A minibinder for a family 8 glycosyl transferase

We begin with a helical binder of 94 residues, resting mainly by its first two helices against a family 8 glycosyl transferase from Rhodobacterales. Every complex here is a model, and every binding outcome is a prediction drawn from those models.

The target: MTTELRKWYFCLNEKGFEQVWGQVRVAVASCLARTRLRPVCLYNGSSEAHVARLRGLGVEVVAHRSSLEPLLRRAYGSAYDTFSGHWLRIDIPALEQEDDLVLYTDVDVMFLAHPAPPRLRKPLAAAPERYRWRYPHFNSGVLLMNVPKLRALAEPFAESIARRFREPWSPPGHDQVSYNSFFRWRHARLPHGMNWKPYWGLGRDVSIVHFHGPKPENIRALVAGGGERFIPQYRNLWRLDPGAYAYYAGLFEEFEAA

The starting design: MKKKDSKETRRKALKAVDRLAEDLLEEMDDLENVIIMLKLYIKKLKKQPGIAQELVEAVAKRFAKRMGMSEEEAEKLLKEVKEAFGDLFDDDDD

In silico complex, binder last:
Amino acid sequence: MTTELRKWYFCLNEKGFEQVWGQVRVAVASCLARTRLRPVCLYNGSSEAHVARLRGLGVEVVAHRSSLEPLLRRAYGSAYDTFSGHWLRIDIPALEQEDDLVLYTDVDVMFLAHPAPPRLRKPLAAAPERYRWRYPHFNSGVLLMNVPKLRALAEPFAESIARRFREPWSPPGHDQVSYNSFFRWRHARLPHGMNWKPYWGLGRDVSIVHFHGPKPENIRALVAGGGERFIPQYRNLWRLDPGAYAYYAGLFEEFEAA
Amino acid sequence: MKKKDSKETRRKALKAVDRLAEDLLEEMDDLENVIIMLKLYIKKLKKQPGIAQELVEAVAKRFAKRMGMSEEEAEKLLKEVKEAFGDLFDDDDD
Repeated sequence: MTTELRKWYFCLNEKGFEQVWGQVRVAVASCLARTRLRPVCLYNGSSEAHVARLRGLGVEVVAHRSSLEPLLRRAYGSAYDTFSGHWLRIDIPALEQEDDLVLYTDVDVMFLAHPAPPRLRKPLAAAPERYRWRYPHFNSGVLLMNVPKLRALAEPFAESIARRFREPWSPPGHDQVSYNSFFRWRHARLPHGMNWKPYWGLGRDVSIVHFHGPKPENIRALVAGGGERFIPQYRNLWRLDPGAYAYYAGLFEEFEAA
Repeated sequence: MKKKDSKETRRKALKAVDRLAEDLLEEMDDLENVIIMLKLYIKKLKKQPGIAQELVEAVAKRFAKRMGMSEEEAEKLLKEVKEAFGDLFDDDDD
């Protein structure tokens, strides 16, 4: 019972909802078509229309404001709404009351099969970022969460985040920086197929594709040479395997049209 | 004395911006958002005593280089940094 992965969490705030809606639609459609996972969204906002759209896809919506909101507002100022959405995931272990093991992903993912995670004795599991064998740095876009262990670490993790934000020489940064800083030596290795980036090539046992770098809508612009809105890294990632990006973008388009 | 603190301060600031650039290259897809993150860091630096405009400009130039910005993008960034913080800098850090 507690060893089977049953829930998938993702996070959205009201700002940027429309910008990522196409990604959300595909992530949810692929989850429901290819897995037994129940999608749950932590939503920070007041829009009844957004909630209704998410519920219309079959998503359980949990209205939630980040437990770190005062710290994040001080750090980001007027940019709070731009950068705060991913930070909601910090609160998943406190909110989850039923399952000992849950999945978190960013919304730029596509499910190809039901994920079959290893047993997780560490607080979380994650896969590498750009270089698939370069540990202990990890990509936090897919996290397998051991809920009781993360809950037990919630206070020291929050304290580590607050200390980083108070340091005069520490930039605010992303929440992934905080995850890597605190869990550098406290995480297990997630199978690469549960966080498969297209720049790793065509994968054999892929359950979750993570469009790290250019998204399917961006690939067309990159082919045409119009990448001025993107940092140069997106072109560099795409160039590692344009064929794999095209293949997974094609699968994405099939879900998009369905 | 201030020069010793200024050397340590400069080293810390440049190391931190290298880390910020590395982190942003891995996580952000929008040049505008990347620039907002740098501006947030510069705002934090400006609150520190003795921070000169020269250091803030060095931070921005290093960031632009680490992010792989074109000359045009880097010039735009430096102009925005100078406009945001040029008149408010403390000139007595020597």

Those two helices flank the target's loop from E167 to H174. The binder's T9, K12 and L45 gather around W169, while its A16, L20 and Y41 meet P171 and its K44 hydrogen-bonds to the target's backbone. Nearby, binder residues I36, M37 and L40 cover the aromatic patch formed by the target's Y76 and F83. The turn between the helices reaches toward target residues R229 to Y234. Each step alters the working design, the best one so far.

Step 1. With V17→A, predicted affinity stays about level. Neither side chain makes steady contact with the target, so trimming this first-helix position takes nothing obvious from the interface. We keep valine.

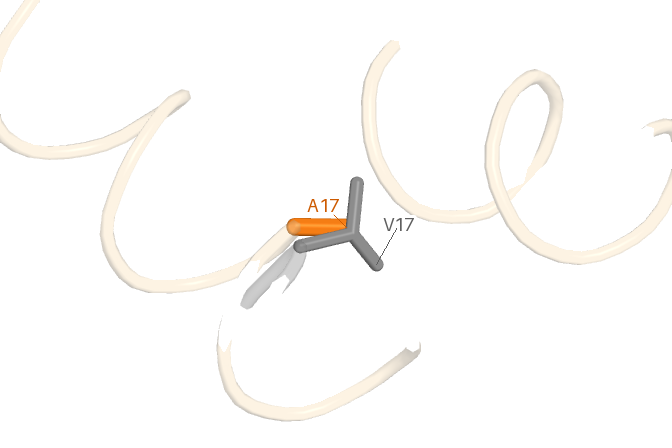
V17→A, with no target residue near enough to draw; in the close-ups, old side chains are gray, new ones orange and target residues blue. In every panel, a dashed line is a polar contact in that particular model; the text goes by what most predictions agree on, which may be fewer bonds.

Step 2. L25→P leaves computed binding essentially unchanged. Leucine lies against the target's Q233, whereas proline only grazes Y234, and the binder's Y41 gains a hydrogen bond to the backbone of W169. Proline usually disrupts a helix, but perhaps matters less this near its end. Leucine stays.

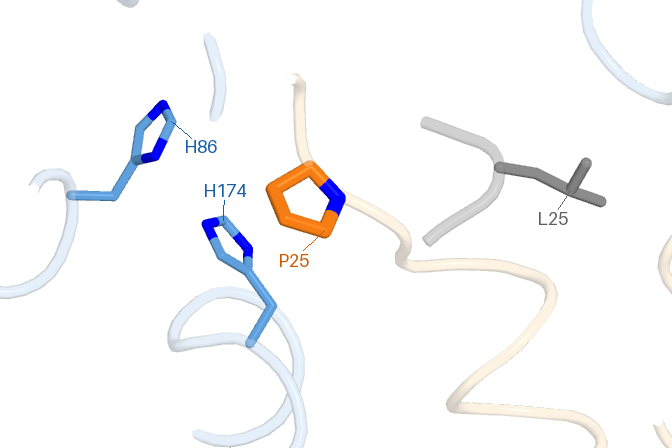
L25→P beside target H86 and H174, with the old binder overlaid on the new pose.

Step 3. After M28→F, predicted affinity holds steady. In the binder's turn, phenylalanine touches the target's F83 and H174, just as methionine does. The aromatic ring finds no new partner, and the binder's T9 and I51 slip off W169. We retain methionine.

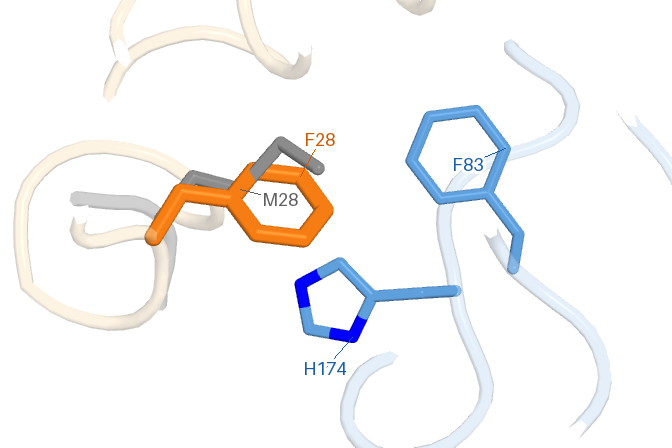
M28→F with target F83 and H174.

Step 4. D30→Y + M67→Q sends computed binding sharply down. Beforehand, the binder's D30 brushes the target's R229, and M67, in the third helix, makes a hydrophobic contact with I231. The variant has no reliable pose. Extra bulk at 30 or polarity at 67 could be responsible, but we cannot separate them, and neither is kept.

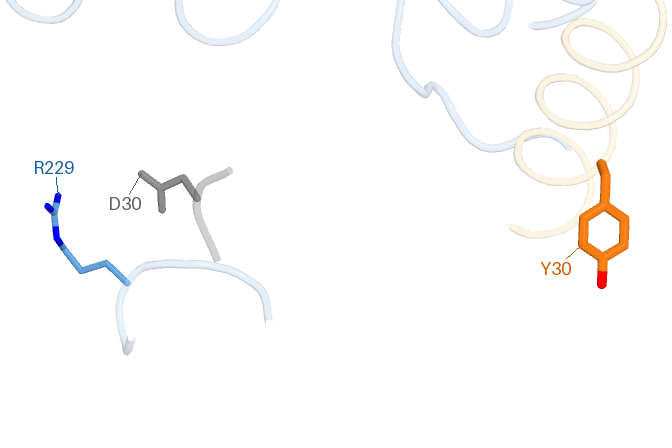
D30→Y near target R229, with the variant overlaid on the earlier design's pose.

Step 5. G68→E makes no real difference to predicted affinity. This loop glycine hardly reaches the target's P232, while glutamate extends far enough to hydrogen-bond with N236. Such a bond may only replace the ones both groups make with water. The working design keeps glycine.

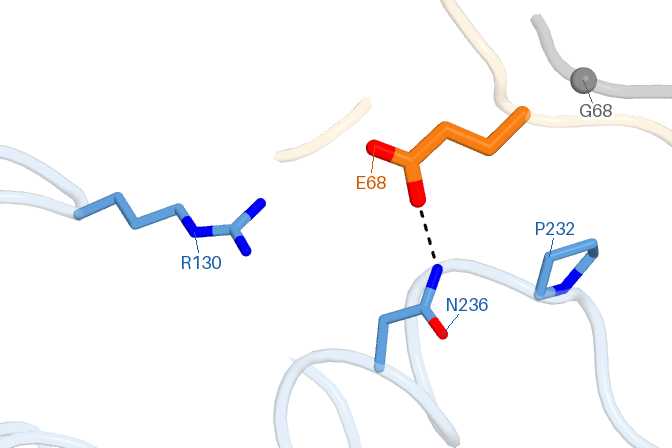
G68→E among target R130, P232 and N236.

Step 6. With L40→V, computed binding goes up. Leucine in the second helix touches the target's Y76, and valine keeps that contact while adding P172. The shorter, branched side chain plausibly fits better between the two rings, while remaining hydrophobic. V40 enters the working design.

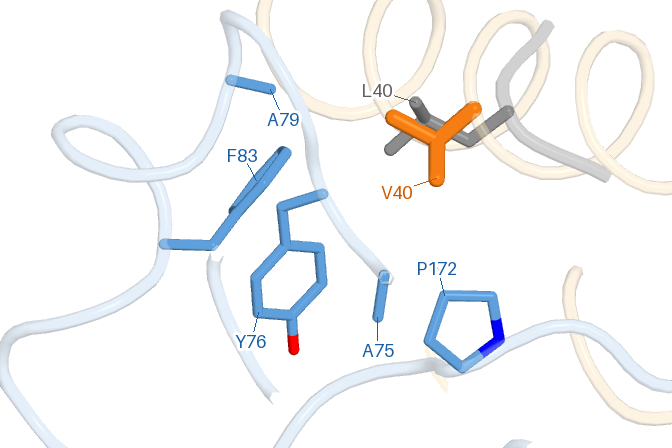
L40→V with target A75, Y76, A79, F83 and P172.

Step 7. L25→H + L45→I produces no clear change in predicted affinity. Histidine still rests against the target's Q233, although the backbone hydrogen bond that L25 makes to it in the working design is gone. Isoleucine takes over leucine's hydrophobic contact with W169. Taken with the earlier proline, this suggests that position 25 is permissive. We carry neither forward.

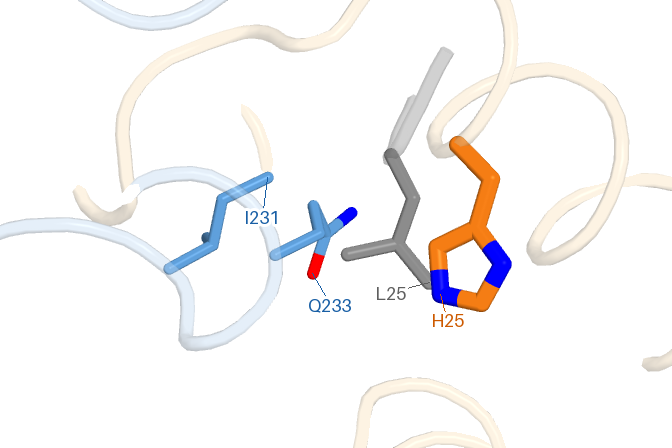
L25→H next to target I231 and Q233.

Step 8. For E27→S + E73→Q, predicted affinity rises. The binder's E27 lies against the target's H174 and Q176, and the smaller serine only skims E129, H174 and H212. In the fourth helix, E73 has no steady partner, but glutamine hydrogen-bonds to the backbone of the target's E228 and F230. The binder's A13 also picks up W169, and its D29 meets H174.

Both substitutions remove negative charge near acidic target residues, which may ease repulsion, and glutamine's amide can donate hydrogen bonds where a carboxylate cannot. The credit belongs to the pair, and both join the working design.

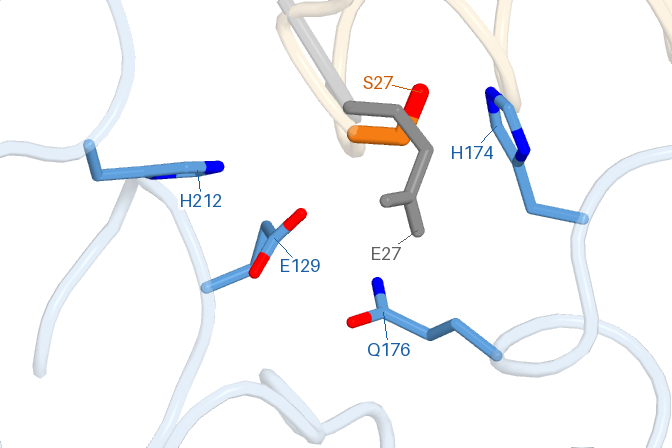
E27→S with target E129, H174, Q176 and H212.

Step 9. Computed binding goes down with M28→Q. By now the binder's M28 nestles among the target's H212, G213, Q233 and L237, with a backbone hydrogen bond to Y234. Glutamine keeps most of this, but the binder's Q73 loses its bonds to E228 and F230. Since phenylalanine was tolerated, albeit in different surroundings, the position seems to prefer a nonpolar side chain. Methionine remains.

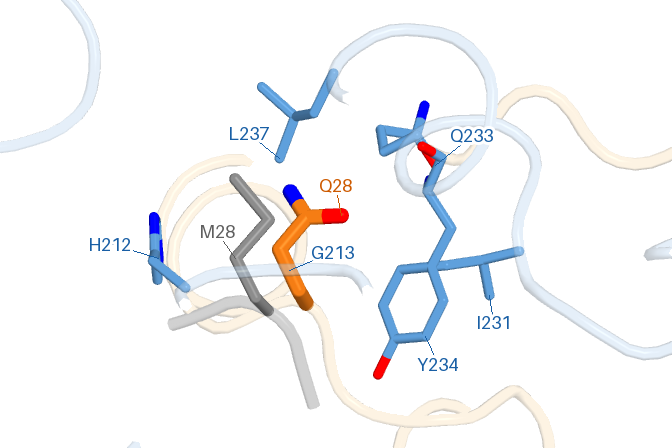
M28→Q amid target H212, G213, Q233, Y234 and L237.

Step 10. K44→H makes predicted affinity fall. From the second helix, lysine runs past the target's P168 and hydrogen-bonds to the backbone of F165, E167 and S170. Histidine gives up those bonds and touches P172 instead. It is probably too short and rigid to replace a flexible, charged donor among backbone carbonyls. We keep K44.

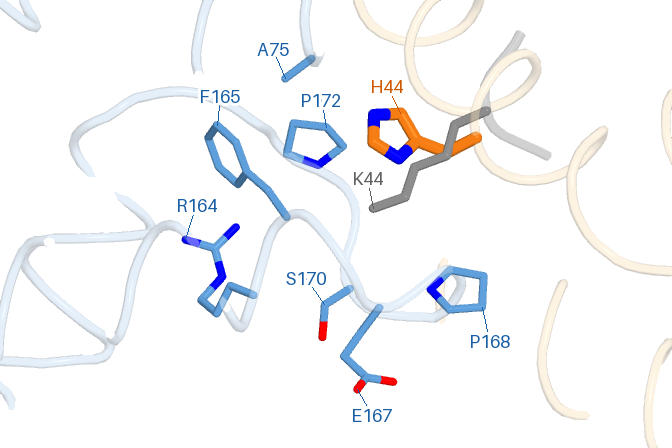
K44→H with target F165, E167, P168, S170 and P172.

Step 11. On making A16→S, we see computed binding go down steeply. This first-helix alanine only lightly touches the target's W169 and P171, and serine has no steady contact at all. So small a loss hardly explains the result, though a hydroxyl may suit these nonpolar rings poorly, and serine favors helices less. Alanine stays.

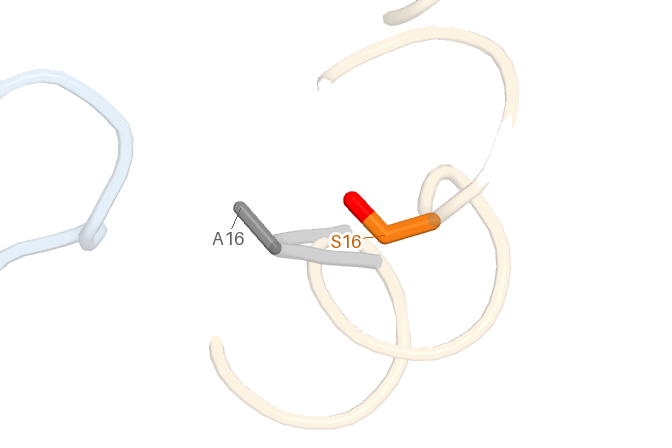
A16→S, with the old binder overlaid on the new pose and no target residue near enough to draw.

Step 12. Predicted affinity falls with Q48→I. Both side chains touch the target's P168 from the loop after the second helix, but the binder shifts its pose. Its E26 and M28 lose their hold on H212. Its D29 exchanges a hydrogen bond to H174 for a salt bridge with K215, close to the like charge of D108. The cost may lie in that rearrangement, which the local contact does not explain. Q48 is retained.

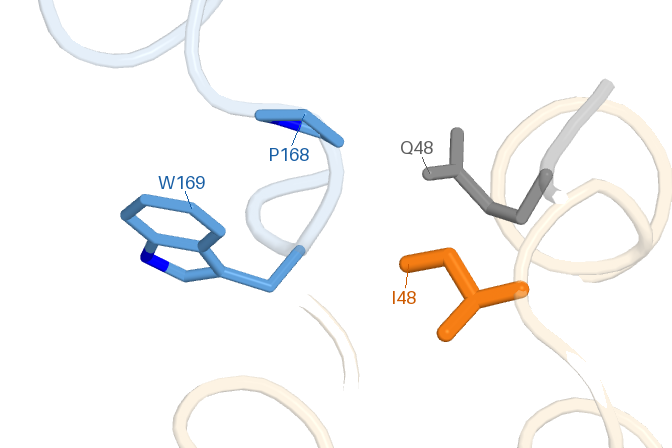
Q48→I beside target P168 and W169.

Step 13. L20→Q brings a large fall in predicted affinity. Leucine in the first helix lies against the target's P171, and glutamine reaches both P171 and V177. Those are nonpolar neighbors, so the amide likely sheds water without finding a polar partner. Farther off, the binder's E26 and D29 lose their hydrogen bonds to H137 and H174. Leucine stays in place.

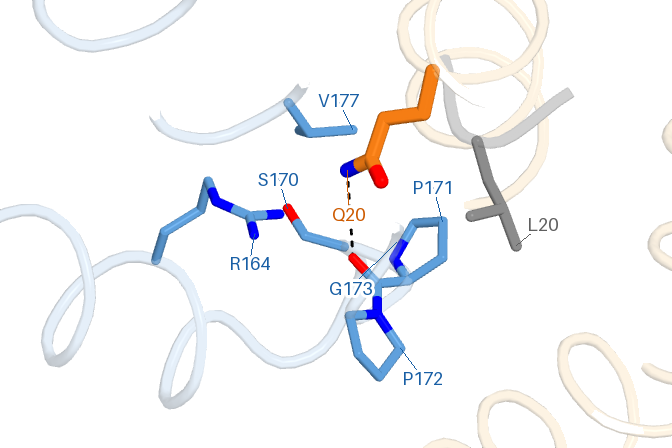
L20→Q near target P171, P172, G173 and V177, with the old binder overlaid on the new pose.

Step 14. With L20→G + L24→E, computed binding goes down. Glycine scarcely reaches the target's P171. Glutamate replaces L24's nonpolar contact with the target's H174 by a hydrogen bond, while the binder's D29 loses that histidine. Like the previous step, this fits a need for hydrophobic bulk at 20, although we cannot apportion the loss between the substitutions. Both leucines remain.

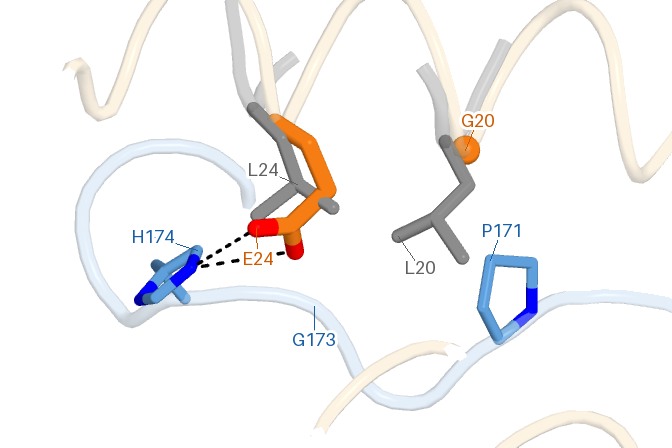
L20→G + L24→E with target P171, G173 and H174.

Step 15. I36→T drives predicted affinity far down. Threonine still touches the target's F83 from the second helix, but it is smaller and brings a hydroxyl to an aromatic surface, which probably makes for poorer hydrophobic cover. The binder's M28 also loses H212, and its Q73 lets go of E228 and F230. We keep isoleucine.

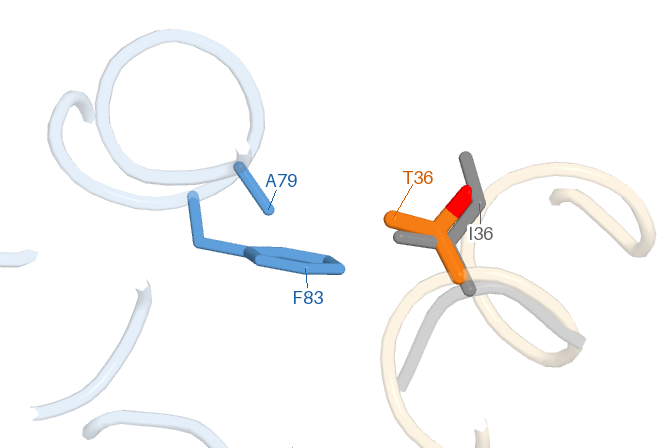
I36→T with target A79 and F83.

The best design overall is the one from step 8, carrying L40→V + E27→S + E73→Q. Its modeled interface is confident, and its predicted affinity is far above that of the start.

The final design: MKKKDSKETRRKALKAVDRLAEDLLESMDDLENVIIMLKVYIKKLKKQPGIAQELVEAVAKRFAKRMGMSEEQAEKLLKEVKEAFGDLFDDDDD

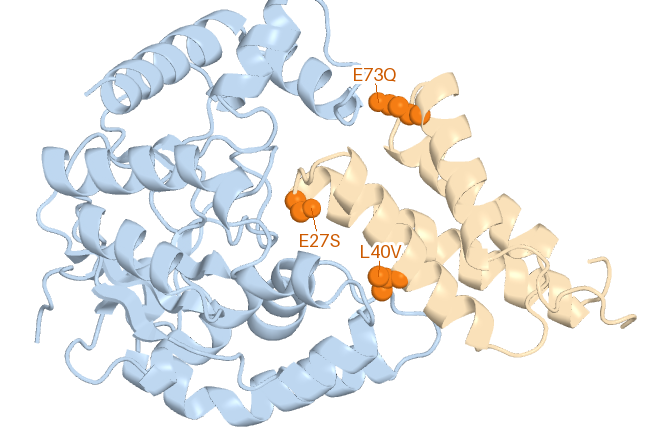
The final complex, with the target in pale blue, the binder in pale orange and the side chains that differ from the start as orange spheres.

So what does this target want? The predictions favor nonpolar side chains over its exposed rings: the binder's I36 on F83, V40 between Y76 and P172, L20 on P171, and A16 near W169 and P171. In the binder's turn they favor a hydrophobic residue such as methionine at 28.

Polar groups are favored where they meet the target's backbone, with lysine at binder position 44 reaching F165, E167 and S170. Glutamine at 73, bonded to E228 and F230, is favored together with serine at 27, in place of two glutamates. Binder positions 17, 25 and 68 appear tolerant of the substitutions tried.

The models argue against polar replacements at 16, 20, 28 and 36, even when the contact survives. They also disfavor histidine at 44, isoleucine at 48, and the pairs D30→Y + M67→Q and L20→G + L24→E.